# Fitting a minibinder to a carrier protein's helices

How do you grip a surface where greasy side chains lie right beside charged ones? Covering the first is usually favorable, while covering the second costs energy unless a polar partner replaces the lost water. That is the problem an 89-residue minibinder faces on this carrier domain-containing protein from Amycolatopsis. All structures and binding changes here come from computer predictions, with nothing measured.

The target sequence: MGQNPSMAADGSEYVDEIKALVCETFDVDPDTIDENTPFAEMGVDSRRRVRLLATVEVEFGIDIDLDELDRLVDIRGAATVLAEAVESGAKPRKRGLPGFLRRNRLS

The starting binder: SEEEEEIWRLLERLRRAVKNSDEDVKEAARFLISLFERADVKDLGKFAFVAEALYDLIEELKQNGIASKSIIKLLYRIYIHLLLIIEEQ

Predicted complex (target, then binder):
């Protein structure tokens, strides 16, 4: 009995990857934060949010609408934005090598 | 580089996109283009300076509300390509 997916993707499947990416990119101790810790409290200001968006686009091989910058306020928000972008661009990301390289776990 | 080539394409689009904009927006675009024209692509310090100036410009134009959404997005895309060049070091 699954909960009705009443809305946009919730990003849960990306939270761990986004947390790792944020902590690595901005040198944040992952044991000091969680997915709801505001980026402002982690030293991730507006300027760094733009860098985060760019990093996510490169890591996942996807374009994110720049209107979503205002939603990058914590790890959960970033994961949700990513999940929505993936769902909107449901076509495979394997136009080039990055998609192939990301499929390690299947190979 | 591919990032540099893309920046120049976006700067050309910016020049056309601001044609009917507020005079302050047109002047901002001309200033930004002149910064890139003076930047030596081998001098990463100049790219960092341009990136800081561009980010400040974007935030000012957003706060003033005089630039269209499409112009703001175009400026952010230029900034992102610039960050990617800088971060590849």
């Amino acid at each position: 009995m699954g909960q009705n997916p009443s809305m946009a993707a919730d990003g849960s499947e990306y939270v761990d990857e986004i947390k790792a990416l944020v902590c690595e990119t901005f040198d944040v101790d992952p044991d000091t934060i969680d997915e709801n810790t505001p980026f402002a409290e982690m030293g991730v200001d507006s300027r760094r949010r733009v860098r985060l968006l760019a990093t996510v686009e490169v890591e996942f091989g996807i374009d994110i609408d720049l209107d979503e910058l205002d939603r990058l306020v914590d790890i959960r928000g970033a994961a949700t934005v990513l999940a929505e972008a993936v769902e909107s661009g449901a076509k495979p990301r394997k136009r080039g090598l990055p998609g192939f390289l990301r499929r390690n776990r299947l190979s | 580089s591919e990032e540099e080539e893309e920046i120049w394409r976006l700067l050309e689009r910016l020049r056309r996109a601001v044609k009917n904009s507020d005079e302050d927006v047109k002047e901002a675009a001309r200033f930004l283009i002149s910064l890139f024209e003076r930047a030596d692509v081998k001098d990463l310090g100049k790219f960092a300076f341009v990136a800081e100036a561009l980010y400040d410009l974007i935030e000012e134009l957003k706060q003033n509300g005089i630039a269209s959404k499409s112009i703001i997005k175009l400026l952010y895309r230029i900034y992102i390509h610039l960050l990617l060049i800088i971060e590849e070091q």

The binder meets the target mainly through its fourth helix, with help from its third. Each step makes one or two swaps in the template, meaning the best design so far.

## Helices 3 and 4 against the target

Step 1: what do Y55->K and L84->A do? On helix 3, Y55 rests against target R47 and hydrogen bonds to its backbone. On helix 4, L84 touches target V58.

Result: The predicted effect is strongly negative, and no reliable bound structure emerges. Lysine may be repelled by the arginine, and alanine offers the valine less surface, but the two effects cannot be separated.

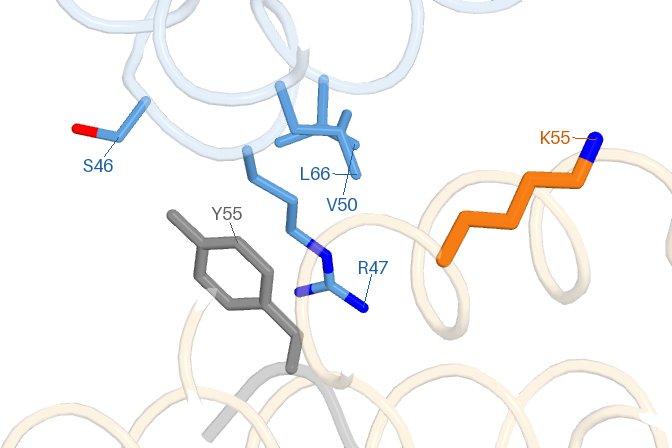
Y55->K, overlaid on the template near target S46, R47, V50 and L66, with the old side chain gray, the new one orange and target residues blue. Here and below, any dashes link polar atoms that lie close in one sampled model; a bond that most other predictions lack is treated as absent in the text.

Step 2: how about K69->L with Y76->D? Both sit on helix 4, where K69 forms a salt bridge with target D67 and Y76 covers target V50, L66 and L69.

Result: This is a much poorer predicted binder, with no dependable placement. Plausibly, it suffers from losing a charge pair, from putting an acid against a hydrophobic patch, or both.

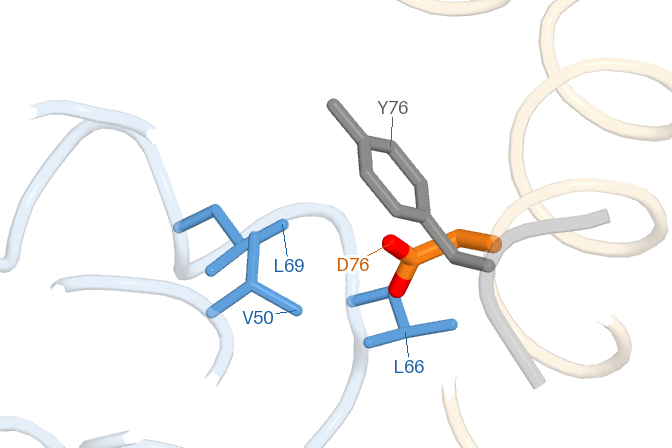
Y76->D, overlaid on the template beside target V50, L66 and L69.

Step 3: what follows from K73->H and L84->P? K73, on helix 4, pairs with target D65 and D67 and leans on target L66, while L84 meets target V58.

Result: The pair is predicted to be highly damaging. H73 keeps the L66 contact but trades the salt bridges for a hydrogen bond to D67. P84 makes no lasting contact, and proline probably distorts the helix.

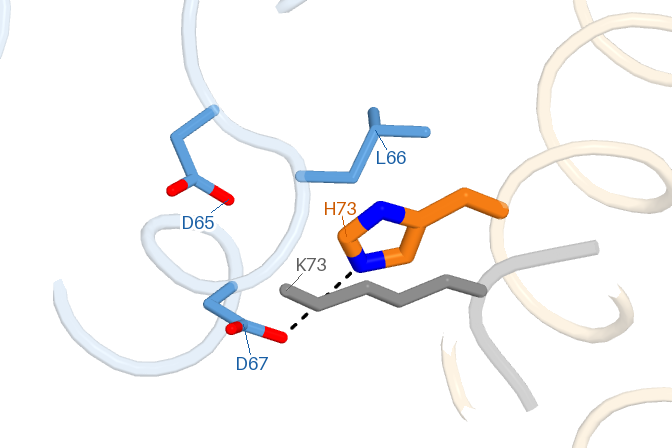
K73->H beside target D65, L66 and D67.

Step 4: what if Y55->Q accompanies E87->T? Each old residue engages a target arginine: Y55 contacts R47, and E87, near the end of helix 4, forms a salt bridge with R51.

Result: Predicted affinity is far lower, and the binder's position becomes uncertain. Losing the tyrosine ring may matter, though threonine, a poor helix former, could also contribute.

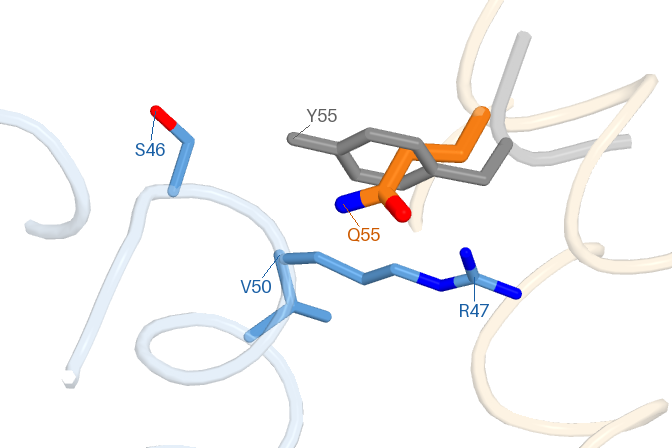
Y55->Q, overlaid on the template near target S46, R47 and V50.

Step 5: and Y55->Q alongside E52->Y? E52 lies a helical turn from Y55 and only grazes their shared neighbor, target R47.

Result: The combination is predicted to be strongly deleterious, with no trustworthy complex. A tyrosine at 52 apparently cannot stand in for the one at 55, or brings trouble of its own.

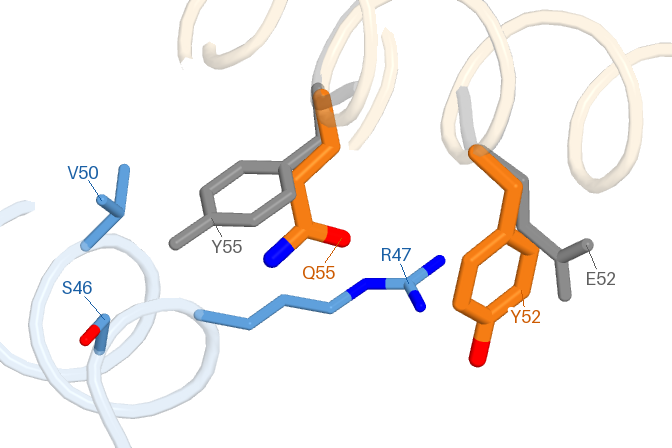
Y55->Q and E52->Y, overlaid on the template near target S46, R47 and V50.

Step 6: what does I80->V do alone? I80 sits midway along helix 4, against target V50 and A54.

Result: Predicted affinity is much lower, and the binder finds no convincing placement. Valine is just one carbon smaller, which suggests that reaching these small target side chains takes isoleucine's extra length.

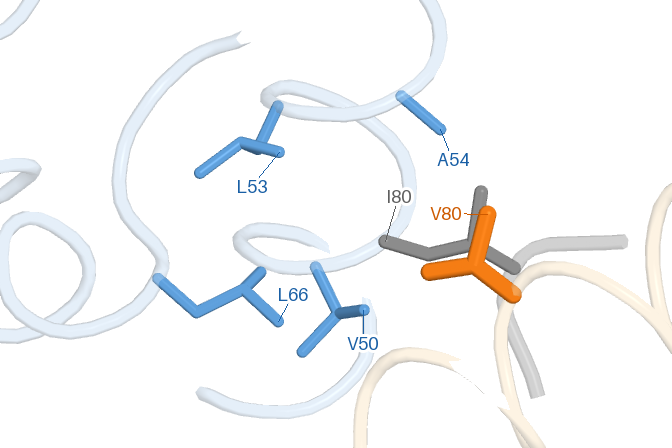
I80->V, overlaid on the template among target V50, L53, A54 and L66.

Step 7: how do Y55->A and L84->K fare? They replace the ring on target R47 and the leucine on target V58.

Result: The predicted effect is sharply negative, so the starting design remains the template. Without a reliable structure, there are no contacts to show which swap is responsible.

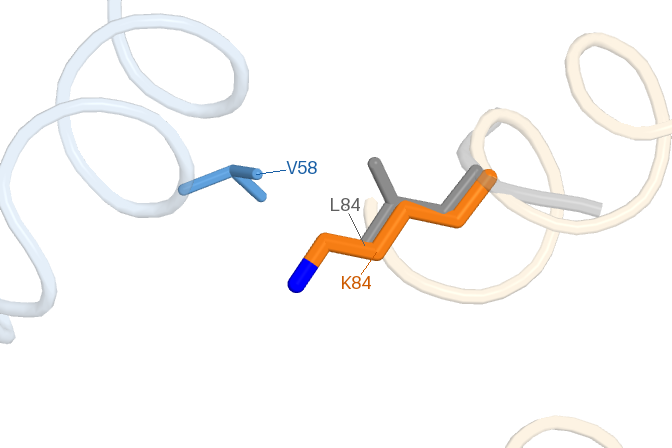
L84->K, overlaid on the template next to target V58.

## The end of helix 4 and the flanking helices

Step 8: what happens with E87->I? The glutamate is the salt bridge partner of target R51.

Result: The swap is predicted to be beneficial and enters the template. I87 lies against R51, the binder shifts, and its Y76 loses touch with target L66. Arginine has a hydrocarbon stem beneath its charged tip, and covering that may be worth more than an exposed charge pair.

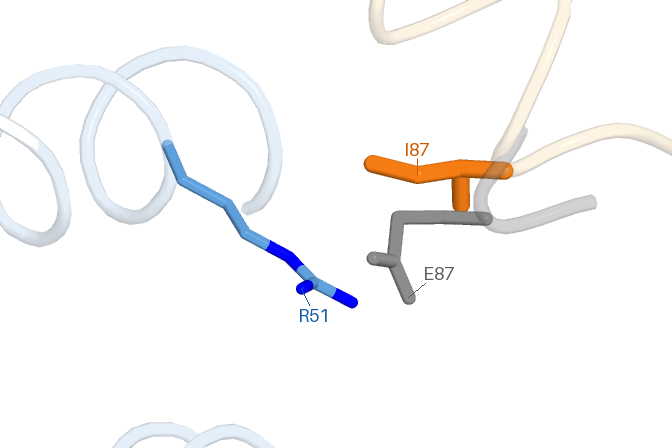
E87->I at target R51, with the old binder superimposed on the new.

Step 9: what about R30->Y with Y55->A? R30, on helix 2, touches target L101. Y55 now hydrogen bonds to target S46 as well as holding target R47.

Result: This is a poorer predicted binder. Y30 reaches target L101 and R103, while A55 still touches R47 but makes no hydrogen bonds. Their loss is a likely cost, although the swap at 30 could share the blame.

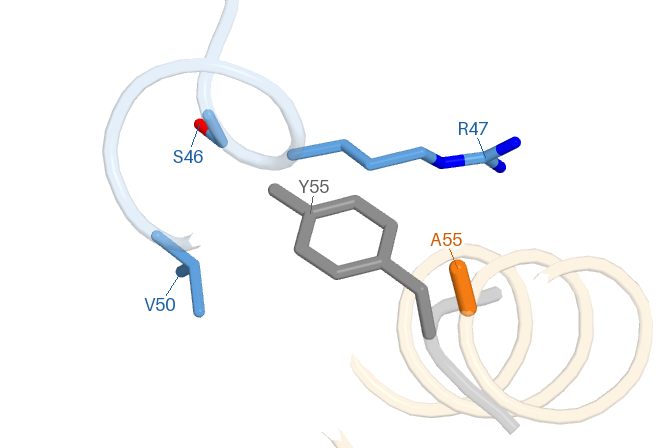
Y55->A near target S46, R47 and V50.

Step 10: what comes of F47->V and E88->L? F47, on helix 3, has no regular contact with the target, and E88, on helix 4, just brushes target V58.

Result: Predicted affinity is higher, and both swaps are carried forward. Neither new side chain holds a steady contact, so the cause is unclear. Elsewhere, binder R30 gains a hydrogen bond to the backbone of target F100 and binder I78 meets target L101, hinting at an indirect effect.

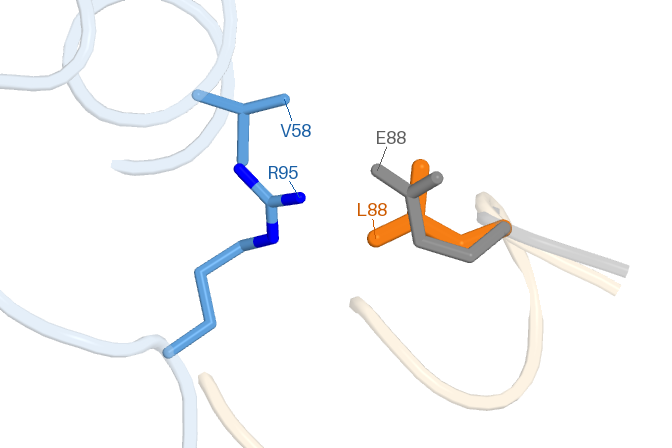
E88->L with target V58 and R95.

Step 11: how does Y76->L combine with L84->K? Y76 currently lies on target V50 and L69, and L84 on target V58.

Result: The pair is predicted to be advantageous and joins the template. L76 only skims target V50, L66 and L69, while K84 lies along target E57 and V58 and forms salt bridges with target E57 and D63. The binder shifts, bringing L83 onto target A54 and I87 onto target A54 and V58, and giving up contacts with target L97 and F100.

Lysine seems to suit this spot, offering a hydrocarbon stem to the valine and a positive tip to the acids. Still, neither swap is tested alone, and the same lysine appears in step 7, with a different partner swap and template and the opposite outcome.

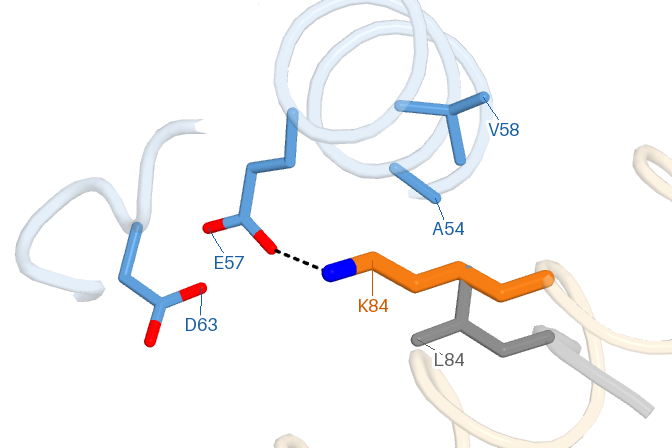
L84->K among target A54, E57, V58 and D63, with the old binder superimposed on the new.

## The middle of helix 4 and the interface rim

Step 12: what do R77->V and K84->N bring? R77 forms a salt bridge with target E57, hydrogen bonds to the backbone of target I64 and rests on target L66. K84 engages target E57, V58 and D63.

Result: The swaps are predicted to be severely damaging, leaving no credible bound arrangement. Removing both positive charges probably leaves the target's acidic patch without partners.

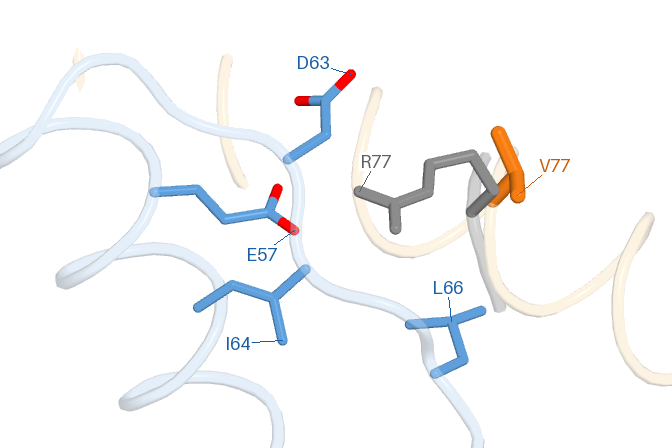
R77->V, overlaid on the template near target E57, D63, I64 and L66.

Step 13: what about D56->E and L88->A? D56, on helix 3, lightly touches target R47, and in this template L88 rests on target V58.

Result: Predicted affinity is lower. Neither new residue keeps a contact. The binder moves, its Y79 hydrogen bonding to target R47 and its K84 reaching target A54, but K69 parts from target D67. That broken salt bridge and the uncovered valine may outweigh the gains.

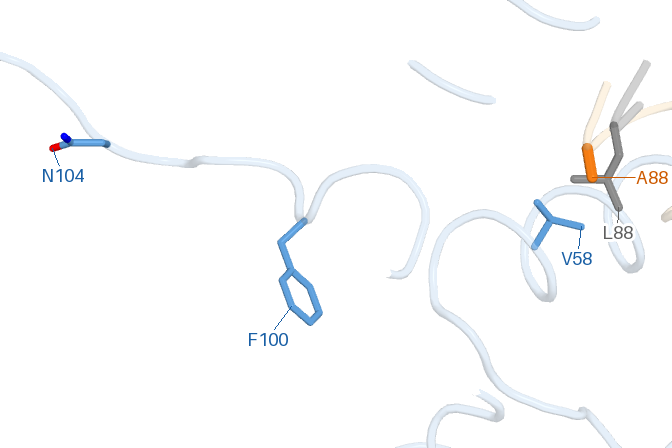
L88->A with target V58, F100 and N104.

Step 14: how do R77->Y and Y79->Q play out? R77 links target E57, I64 and L66, while Y79, also on helix 4, sits against target V50.

Result: The variant is a far poorer predicted binder. In a shifted complex, Y77 touches target L66, G96, L97 and P98 but lacks arginine's polar bonds, and Q79 hardly reaches V50. Binder K69 also loses target D67. New contacts elsewhere, including binder Y55 with target S46, apparently cannot compensate.

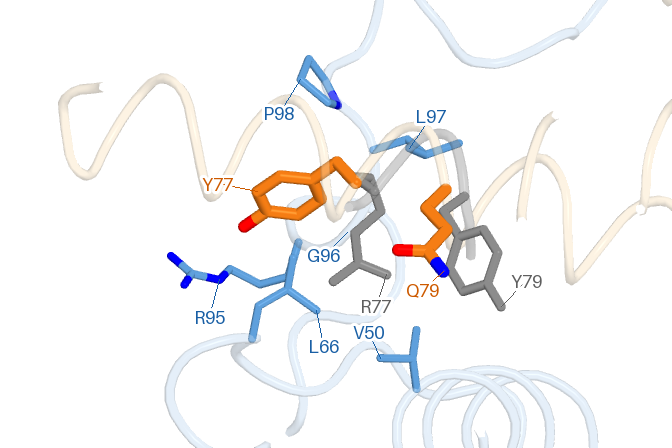
R77->Y and Y79->Q near target V50, L66, L97 and P98, with the old binder superimposed on the new.

Step 15: what if R77->K comes with L88->H? The first replaces the arginine facing target E57, I64 and L66, and the second the leucine on target V58.

Result: The predicted effect is large and negative. H88 touches target V58 and L97, but K77 retains only L66. The salt bridges from binder K69 to target D67 and binder K84 to target D63 also disappear. Positive charge alone seems insufficient at 77, perhaps because arginine's broad tip can bond to an acid and a backbone at once, though H88 may contribute.

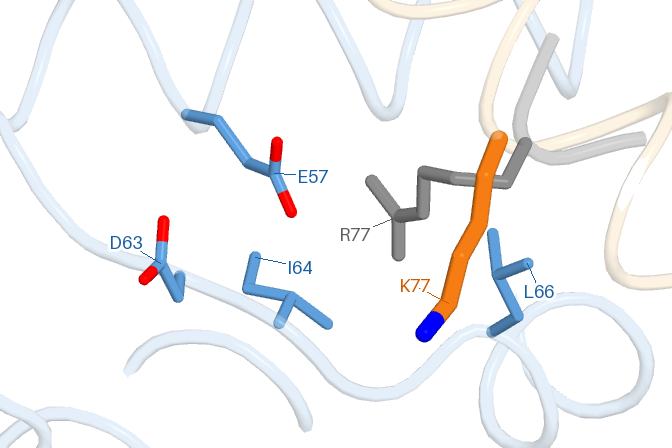
R77->K beside target E57, D63, I64 and L66.

Step 16: where do L44->R and I87->L lead? L44, on helix 3, makes no consistent target contact, whereas I87 spans target A54 and V58.

Result: Together they are predicted to be deleterious. R44 finds no target partner, L87 keeps only A54, and binder L88 slips off V58 too. Side chain branching may matter at 87, or R44 may disturb the binder itself.

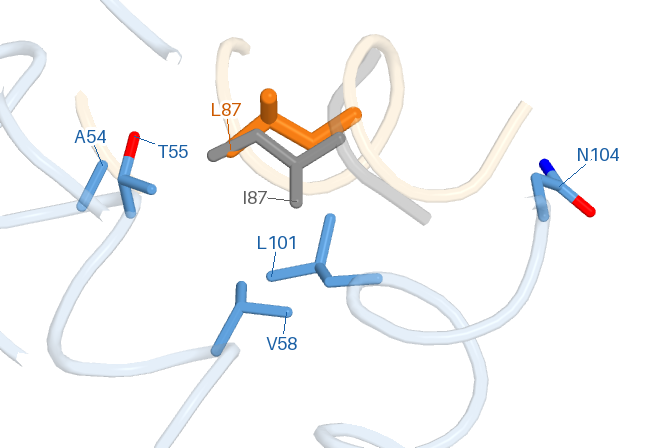
I87->L near target A54, T55 and V58.

Step 17: what happens with R77->N and Y79->I? The arginine contacts target E57, I64 and L66, and the tyrosine covers target V50.

Result: Predicted affinity is far lower. N77 touches only L66, and I79 makes glancing contact with V50. As the binder shifts, its K73 pairs with target D65 and its I80 gains target L53 and L66, but K69 leaves target D67. Asparagine is probably too short to reproduce arginine's bonds, and it lacks the charge.

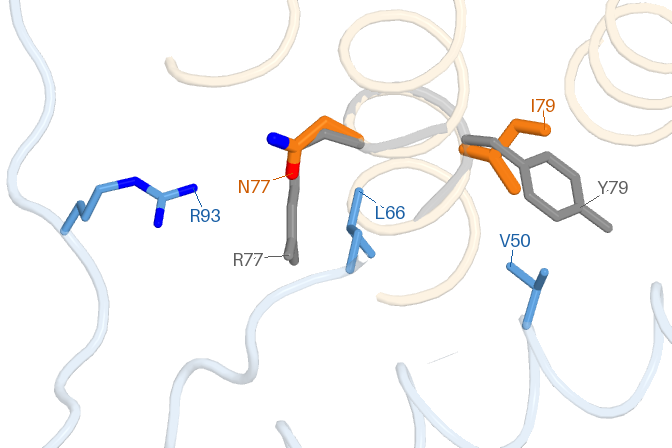
R77->N and Y79->I with target V50, L66 and R93, the old binder superimposed on the new.

Step 18: how about Y55->E with L83->Y? Y55 leans on target R47, and L83, on helix 4, on target R51 and A54.

Result: The predicted effect is negative. E55 forms salt bridges with both arginines and Y83 keeps leucine's partners, yet the binder shifts. Its K69, K84 and I87 lose target D67, D63 and A54, respectively. The bulkier ring or the new charge pairs may pull helix 4 out of position.

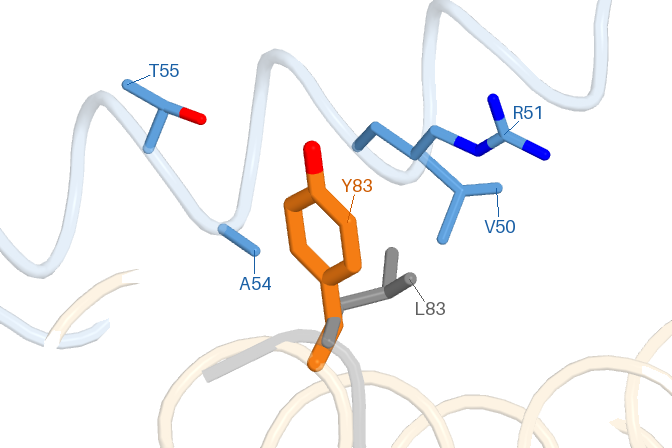
L83->Y among target V50, R51, A54 and T55.

Step 19: what do L76->M and R77->S do? L76 sits loosely over target V50, L66 and L69, next to R77 and its bonds to target E57 and I64.

Result: This is a poorer predicted binder, so the template stands. The binder shifts, with M76 settling onto V50 and L66 and its H81 meeting target L97. S77 merely brushes target L66 and L97, and binder K84 loses target D63. The added hydrophobic contact may cushion the loss of arginine without making up for it.

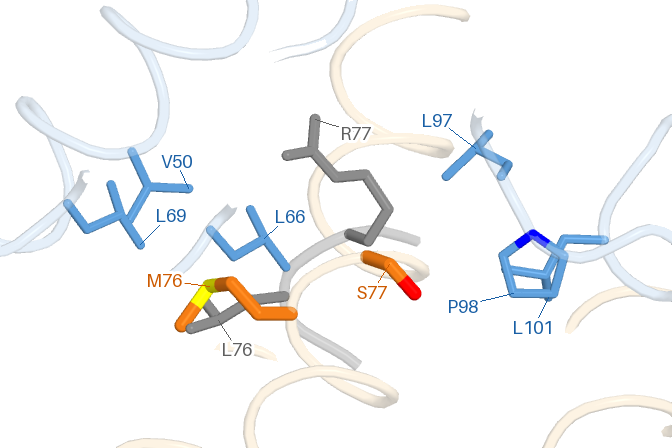
R77->S and L76->M near target V50, L66, L69 and L97, with the old binder superimposed on the new.

## The whole interface

The best design is the template from step 11, a far better predicted binder than the start, with a confidently modelled interface. It carries F47->V, Y76->L, L84->K, E87->I and E88->L.

Its sequence: SEEEEEIWRLLERLRRAVKNSDEDVKEAARFLISLFERADVKDLGKVAFVAEALYDLIEELKQNGIASKSIIKLLLRIYIHLLKIIILQ

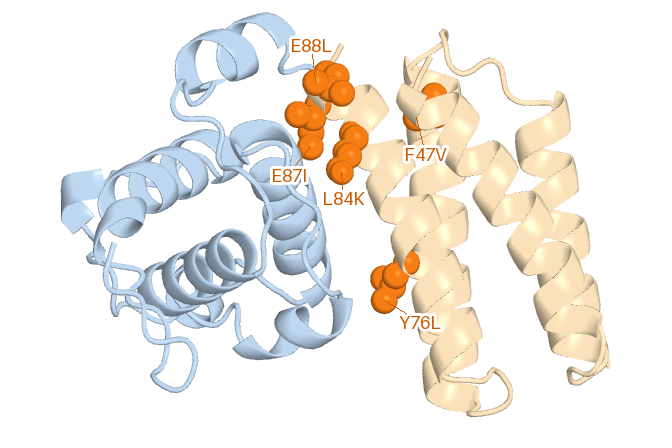
The final complex, with the target pale blue, the binder pale orange and side chains that differ from the start as orange spheres.

The predictions favor a helix that lays a hydrophobic stripe across target V50, A54 and V58, using binder Y79, I80, L83, I87 and L88. The cleanest evidence comes from single swaps, which prefer isoleucine to valine at 80 and to glutamate at 87. They also appear to favor tyrosine at binder position 55, against target R47, and an uncharged, hydrophobic residue at binder position 76.

Beside that stripe, the predictions favor long, positive side chains: binder K69 and K73 for target D67, binder K84 for target E57 and D63, and binder R77 for target E57 and the I64 backbone. Every variant lacking R77 has lower predicted affinity, even with lysine in its place, though each carries a second swap. The changes to avoid, by these predictions, are replacing that arginine, shortening I80, putting proline in helix 4, facing the hydrophobic patch with an acid, and gaining new contacts at the cost of the salt bridges to the target's acids.